# A nanobody interface with RimM, mutant by mutant

The target was ribosome maturation factor RimM from Lactobacillales: MEYFDVGKIVNTQGLKGELRVQPITDFPDQRFKKGEKVTAFLKDGKTVELEVDGKRKHKNFVLIHFKGLDSINDVTFLKPSILKITREQQENLELDPDTYFYHEIIGLDVFKENGELVGTVKDIMELGPNDVWVVKRNNQPDLLLPKIDDVIKNVDLKNHKIIVDVLEGLE

The starting binder was a 116-residue nanobody: EVQLVESGGGLVQPGRSLTLSCAASGFISSDDVMGWYRQAPGKQRELVAAIIGGGTKYADSVKGRFTISRDNAKNSIYLQMNSLRPEDTALYYCAAFLFSTKRQYWGQGTQVTVSS

Folding the sequences together gives this model.
Amino acid sequence: MEYFDVGKIVNTQGLKGELRVQPITDFPDQRFKKGEKVTAFLKDGKTVELEVDGKRKHKNFVLIHFKGLDSINDVTFLKPSILKITREQQENLELDPDTYFYHEIIGLDVFKENGELVGTVKDIMELGPNDVWVVKRNNQPDLLLPKIDDVIKNVDLKNHKIIVDVLEGLE
Amino acid sequence: EVQLVESGGGLVQPGRSLTLSCAASGFISSDDVMGWYRQAPGKQRELVAAIIGGGTKYADSVKGRFTISRDNAKNSIYLQMNSLRPEDTALYYCAAFLFSTKRQYWGQGTQVTVSS
């Protein structure tokens, strides 16, 4: 069975079963999303199947909690280990139509649902529960759009455009 | 609808500090984006700092000197400006994008002048 490295458990965090993971994948937000399954390859060669049930950012690490492992005593044995996924998991993740990367979004044209050009994505604020997409506009100040379904309606990477729901008279 | 009122601008010497405040009237949720922009004479209005929830972003020219913060109890945001330089001279605007109205709102601006 073919495996791909996605992260390395380097330490525990706190008493409630969180683990510090150094990402190996280019796609840590998707790979460590709640509900994703990973296989830990322990130092002794044993493997443990795990399911992510929580994550949060911590500087250059992702803090991950696994389902059913609620105490530091439940997770200490996982330090150190390499987190891996199968080829099937790699392929299934790549089929999520709502998954995209920041480099794919920066530079895309932004349109209203009626086809009116709003601007171009200049930058993404990658913080908190929602990202903020900074949209550069012609002769107008940058527009700050929260990444929520009510505002960002569609991302069409093939046609290099984004559809948003914003009202006339934005200043 | 929301109204944004900035305060705290003034004349300061280079190297000094100043705190700008922006009070919002009306409902602002943690999912709404708030920020500070500035406009120097003859230039376009530019983003200085933005905040959503606990996350912040800064323009490169102010990183390490300016800090944006939010006080939900006072329905306000602040911009702490340290180590001020003459090039920070501008009209500073508070802005908010409310996802409920899908509009970006602006204050009237507060002048910051950094000179000896």

The site on RimM combined strands and loops. The strands supplied a largely hydrophobic surface, including Met125, Val132, Val134, Leu143 through Pro146, and Val166. The loops added Leu127, Ile148, Val151, Leu167 and Leu170, while Asn130, Asp142, Asp150 and Asp165 offered polar partners. Residues are numbered sequentially along each chain, without an antibody numbering scheme.

All structures and binding outcomes here were computed, not measured. Each mutant was built on the best design so far, the incumbent, and compared with it. The first incumbent was the starting nanobody, which could not be placed reliably on RimM.

## The CDR3 stem and CDR2

For the Q104Y mutant, altered near the end of CDR3, predicted affinity declined. The mutation exchanged a flexible amide for a bulky aromatic ring. Neither design had a dependable binding geometry, so contacts could not explain the decline, and the starting nanobody remained the incumbent.

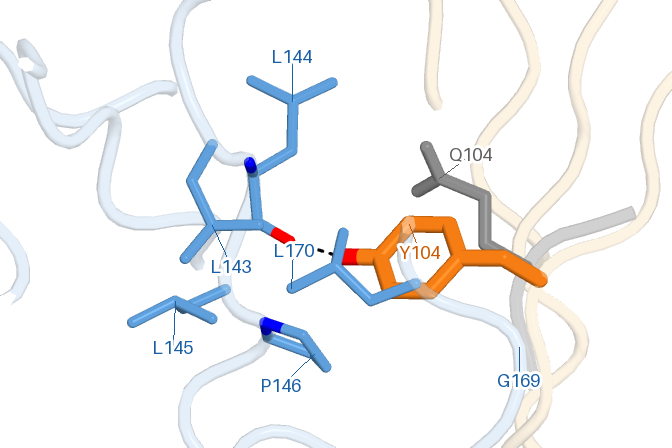
Q104Y is shown with the old binder laid onto the new pose, the old side chain in gray, the new one in orange, and target Leu143 through Pro146, Gly169 and Leu170 in blue. Each close-up shows one of several predicted models, with close polar atoms joined by dashes; the text follows the consensus of the predictions, so the two can differ.

The T56A mutant, altered in CDR2, was expected to bind RimM more avidly than the incumbent. The nanobody now settled into a defined pose, in which its Ala56 only grazed target Leu127. So faint a contact hardly accounted for the gain; removing threonine's branched, polar side chain may instead have let the loop sit more comfortably beside a hydrophobic surface. T56A was carried forward.

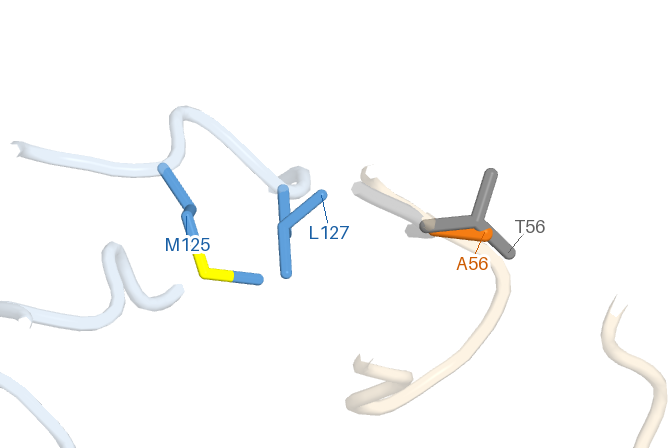
T56A is shown beside target Met125 and Leu127.

The predicted outcome of K57V/Y105F, in CDR2 and CDR3, was a large loss of binding. In the incumbent, Lys57 formed a salt bridge with target Asp123, hydrogen-bonded to the backbone of Ile124 and rested against Met125. Binder Tyr105 made no consistent contact with RimM. Valine could not reproduce the lysine's polar interactions, but the mutant had no trustworthy pose, and the loss could not be assigned to those interactions or to either mutation alone. Both mutations were dropped.

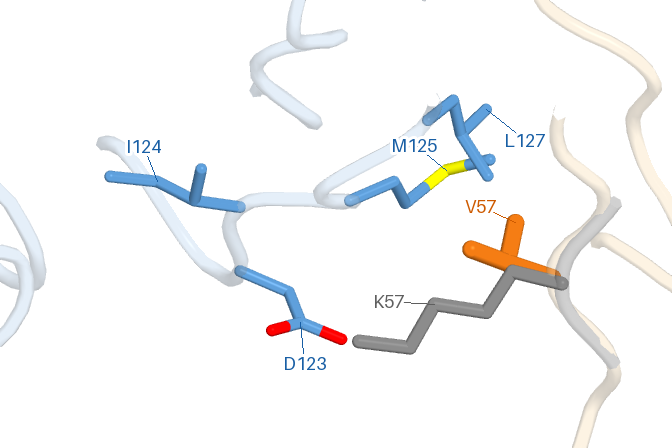
K57V is shown with the mutant laid onto the earlier design's pose, near target Asp123, Ile124, Met125 and Leu127.

## CDR3 and the surface around target Val151

Binding after A50I/K102Y was tentatively predicted to be reduced. Binder Ala50, in CDR2, had touched target Met125. Binder Lys102, in CDR3, had lain against target Asp150, Val151, Asp165, Val166 and Leu167, forming a salt bridge with Asp165, a hydrogen bond to the Asp150 backbone and a main-chain hydrogen bond with Leu167.

Lysine suited that mixed surface, with a hydrocarbon stem for the valines and a charged tip for the acids. Tyrosine lacked the charge, while isoleucine added bulk near target Met125. Either might have left the mutant without a settled pose, and neither was kept.

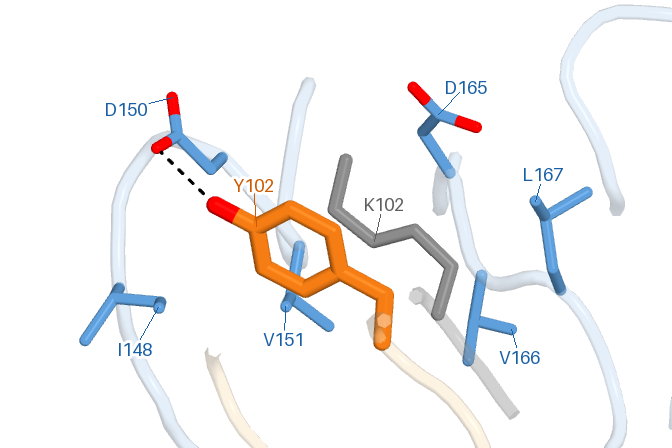
K102Y is shown among target Ile148, Asp150, Val151, Asp165, Val166 and Leu167.

In the models, R103L appeared to compromise binding. Arg103 of CDR3 had leaned on target Leu167, a neighbour that might seem a natural match for leucine. Yet the mutant could not be positioned with confidence, and the contacts offered no explanation. Hydrophobicity alone was apparently insufficient, and the T56A design remained the incumbent.

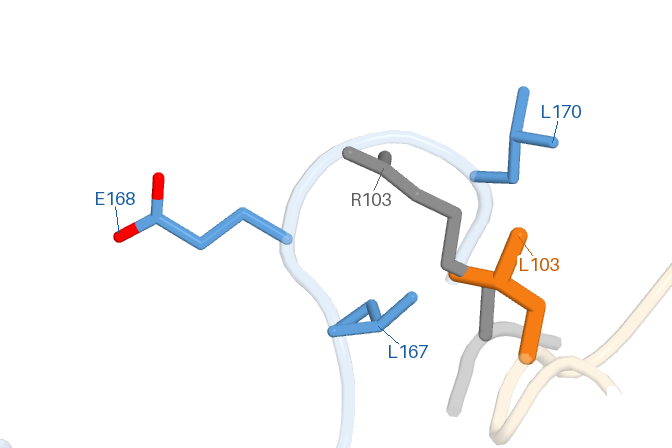
R103L is shown beside target Leu167, Glu168 and Leu170.

For the F97M mutant, computed affinity fell. Phe97 of CDR3 had occupied a hydrophobic patch formed by target Leu143, Leu144, Leu145, Pro146, Val151 and Val166. With methionine there, no reliable pose emerged. Both side chains were nonpolar, which suggested that the patch favored the flat, rigid shape of the ring over a flexible chain. Phe97 was retained.

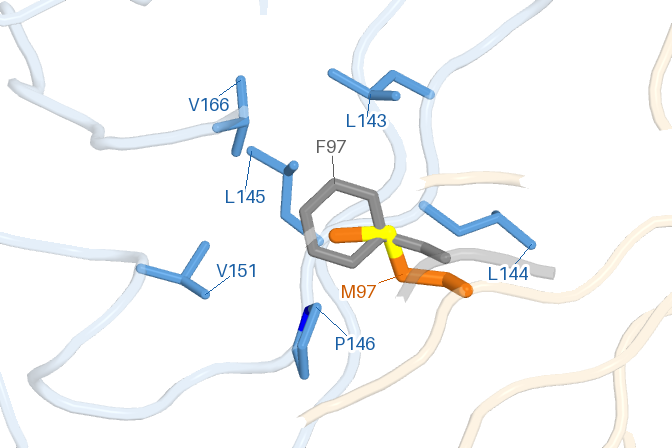
F97M is shown against target Leu143 through Pro146, Val151 and Val166.

The D31E/F97W mutant was expected to bind far less avidly than the incumbent. Asp31 of CDR1 had hydrogen-bonded to target Asn130, while binder Phe97 sat in its hydrophobic patch. Each mutation preserved the general chemistry but enlarged the side chain, and the pose became uncertain. Glutamate may have overreached its partner, or tryptophan may have crowded the patch. Their effects could not be separated, and the pair was discarded.

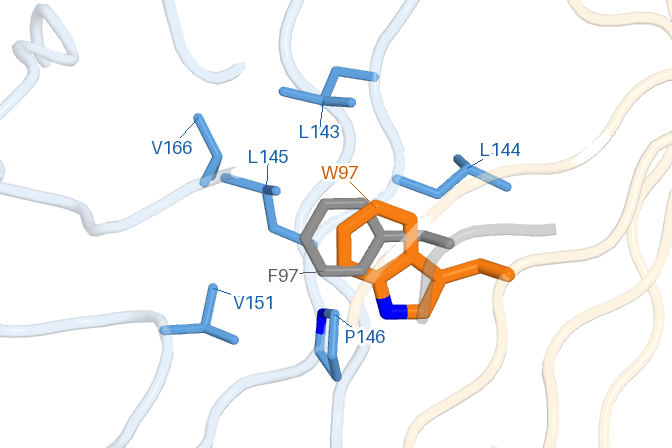
F97W is shown with target Leu143 through Pro146, Val151 and Val166.

The modelled outcome of G55W/K102Y was a severe loss of binding, with no dependable placement on RimM. Gly55 of CDR2 had only brushed target Leu127, but tryptophan brought great bulk and less backbone freedom to that spot. Tyrosine at binder position 102 again removed the charge that had paired with target Asp165. Its presence in another weaker mutant cast suspicion on it, although it had not been tested alone. The incumbent stood.

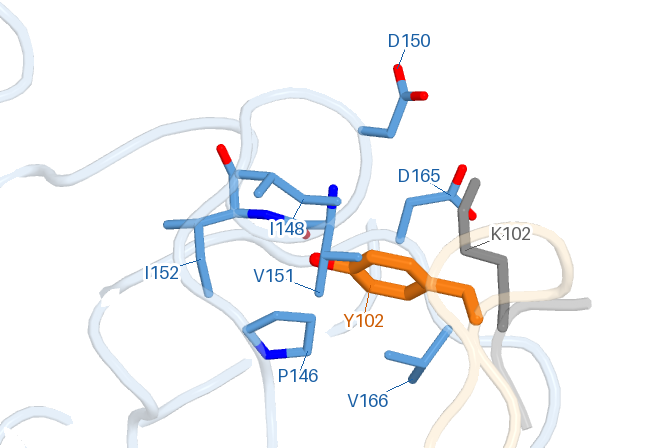
K102Y is shown with the mutant laid onto the earlier design's pose, near target residues including Asp150, Val151, Asp165 and Val166.

After K102P, predicted binding was sharply reduced. This single mutation isolated the CDR3 lysine, and no convincing pose survived its replacement. Proline had neither the reach nor the charge to engage target Asp165 as lysine had. It also constrained the backbone and lacked an amide hydrogen, potentially disturbing the main-chain pairing with target Leu167. Side-chain and backbone effects were therefore both plausible, and Lys102 stayed.

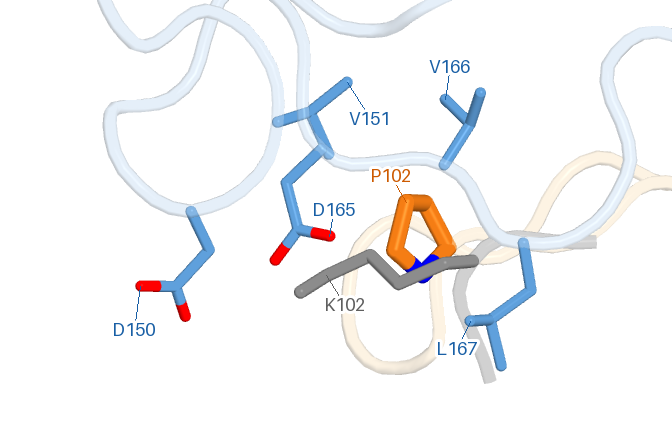
K102P is shown with the mutant laid onto the earlier design's pose, beside target Asp150, Val151 and Asp165 through Leu167.

## Target Ile148 and the neighbouring surface

In the calculations, F99T appeared to boost binding greatly. Phe99, in the middle of CDR3, had rested on target Ile148, and Thr99 did the same, so a change of partner did not explain the gain. One possibility was that the smaller, more polar residue preserved the contact while letting the loop seat more easily. T56A/F99T became the incumbent.

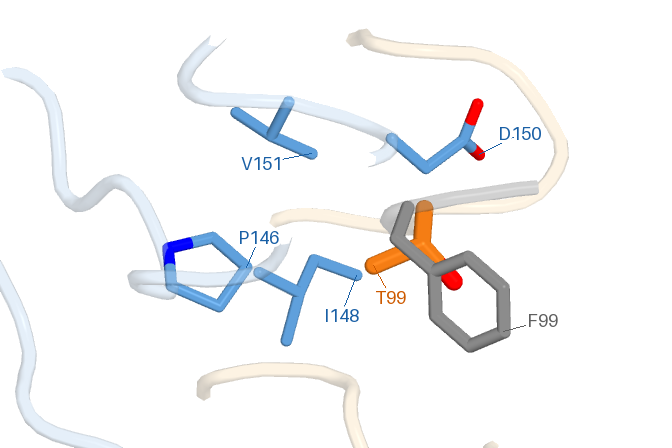
F99T is shown near target Pro146, Ile148, Asp150 and Val151.

For the K57L/F97M mutant, predicted affinity dropped steeply. Leucine could not supply binder Lys57's salt bridge to target Asp123 or its hydrogen bond to the Ile124 backbone, and methionine replaced the ring that had lain against target Leu143 through Pro146. The resulting pose was too uncertain to interpret. F97M had been unfavorable alone and probably contributed again, but the share due to K57L was unknown. Neither was carried forward.

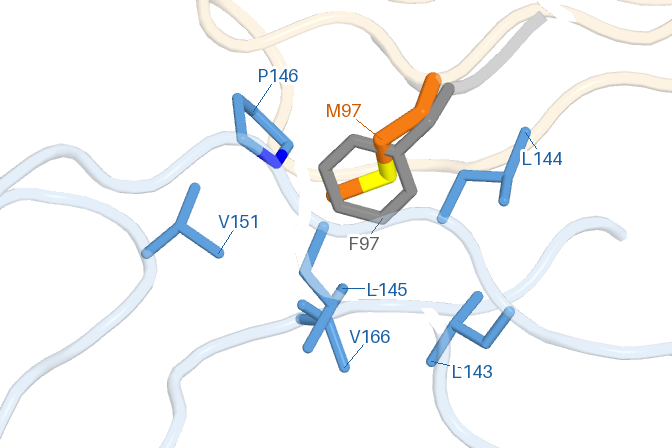
F97M is shown beside target Leu143 through Pro146, Val151 and Val166.

The K102L mutant was predicted to hold RimM much less tightly than the incumbent. In that incumbent, Lys102 formed salt bridges with target Asp150 and Asp165, and its main chain paired with those of Leu167 and Glu168. Leucine kept only a contact with Asp165 and the main-chain bond to Leu167.

The effects spread further: binder Asp31 lost its hydrogen bond to target Asn130, and binder Tyr37 and Phe97 lost contact with target Leu144. This suggested that the long, charged side chain helped position the whole nanobody, consistent with the tyrosine and proline results. Lys102 was retained.

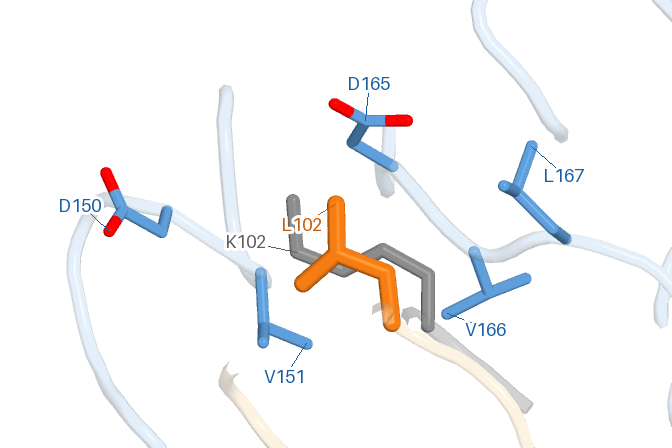
K102L is shown among target Asp150, Val151, Asp165, Val166 and Leu167.

## The rim of the site and the strand at target Leu144

The computed outcome of K57G/R103V was a gain in binding. Binder Gly57 gave up the lysine's polar bonds to target Asp123 and Ile124 and merely skimmed Met125 and Leu127. Binder Val103 lost the hydrogen bond that Arg103 had made to the target Leu167 backbone, but nestled against both Leu167 and Leu170. Elsewhere, framework Leu47 gained contact with target Val134, while binder Ala50 parted from target Met125.

The salt bridge at position 57 was thus dispensable in this combination. A more flexible CDR2, a compact hydrophobic residue beside the target leucines, or both could have helped. The two mutations joined the incumbent together.

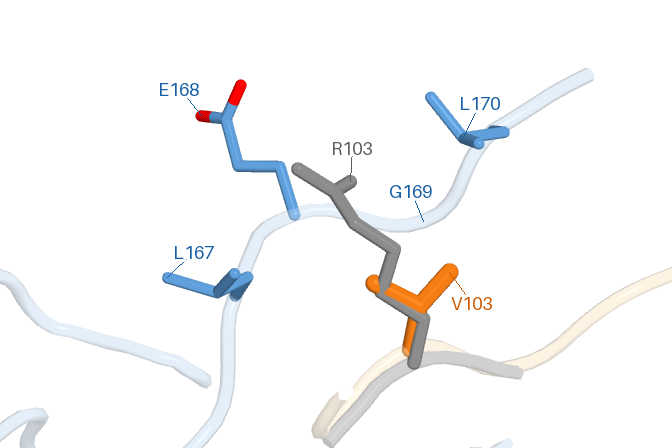
R103V is shown beside target Leu167, Glu168, Gly169 and Leu170.

After F97Y, modelled binding was greatly reduced. Binder Tyr97 still touched target Leu144, Leu145, Pro146 and Val166, but no longer Leu143 or Val151. Binder Lys102 also lost its packing against target Asp150 and Val151 and its salt bridge to Asp150, although binder Ala50 regained target Met125. The added hydroxyl was probably hard to accommodate in the nonpolar patch and may have displaced the neighbouring part of CDR3. Phenylalanine stayed.

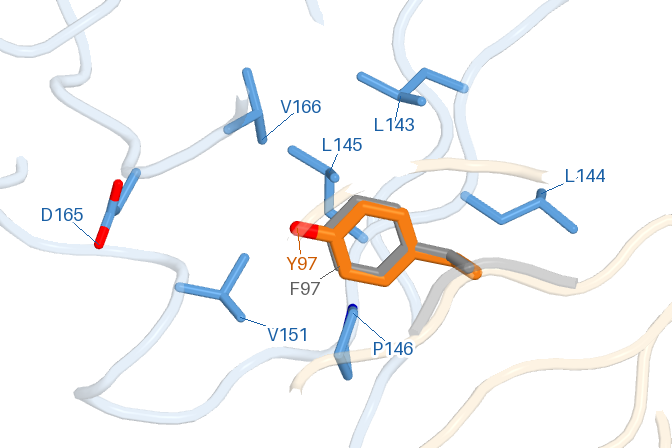
F97Y is shown against target Leu143 through Pro146, Val151, Asp165 and Val166.

In the predictions, T99R/Q104L appeared to weaken binding. Within CDR3, Arg99 kept the contact with target Ile148 and added a salt bridge to Asp150, but binder Lys102 lost its own bridge to that acid. Binder Leu104 still lay against target Leu143, without glutamine's hydrogen bonds to the backbones of Asp142 and Leu144. Binder Phe97 and Val103 lost target Leu144 and Leu170 respectively, while binder Ile52 gained target Asn130.

Competition for Asp150 or the missing hydrogen bonds could have explained the decline, though the pair did not distinguish them. Neither mutation was kept.

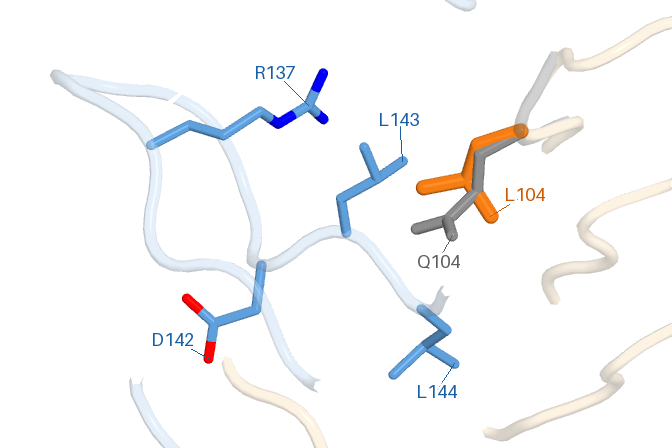
Q104L is shown near target Arg137, Asp142, Leu143 and Leu144.

## The whole interface

The best design of the series carried T56A/K57G/F99T/R103V: EVQLVESGGGLVQPGRSLTLSCAASGFISSDDVMGWYRQAPGKQRELVAAIIGGGAGYADSVKGRFTISRDNAKNSIYLQMNSLRPEDTALYYCAAFLTSTKVQYWGQGTQVTVSS

It was predicted to bind far better than the starting nanobody, and its interface was modelled with confidence.

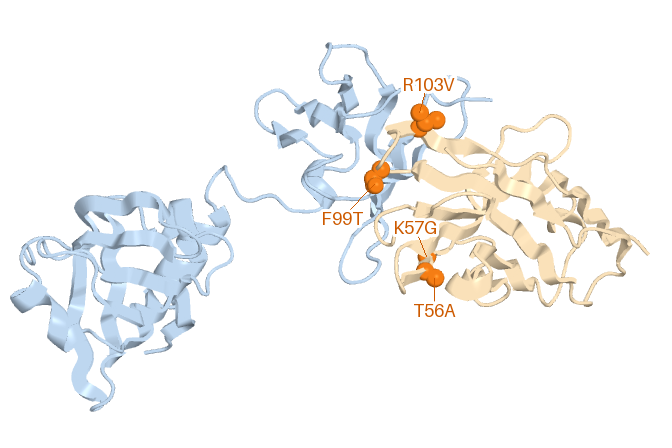
The whole final complex is shown with RimM in pale blue, the nanobody in pale orange, and the side chains that differ from the start as orange spheres.

## What RimM asked of a binder

The predictions favored an interface anchored by CDR3. Binder position 97 called for phenylalanine against target Leu143 through Pro146, Val151 and Val166. Position 102 called for lysine, reaching across the target valines to Asp150 and Asp165. Glutamine was preferred at 104, plausibly because its amide could bond to the target backbone.

Around that core, binder Asp31 hydrogen-bonded to target Asn130, while binder Val33, Leu47 and Ile52 covered hydrophobic surface that included target Val132 and Val134. Framework Tyr37, Arg45 and Trp106 gathered at target Pro141. None of these supporting residues was tested alone.

At the edges, the models favored small side chains: threonine at binder position 99, alanine at 56, and glycine at 57 together with valine at 103. They argued against making position 97 flexible or polar, removing the lysine at 102, and placing leucine at 103 or tyrosine at 104. Tryptophan at 97 and arginine at 99 also looked worth avoiding, although each was seen only alongside another mutation.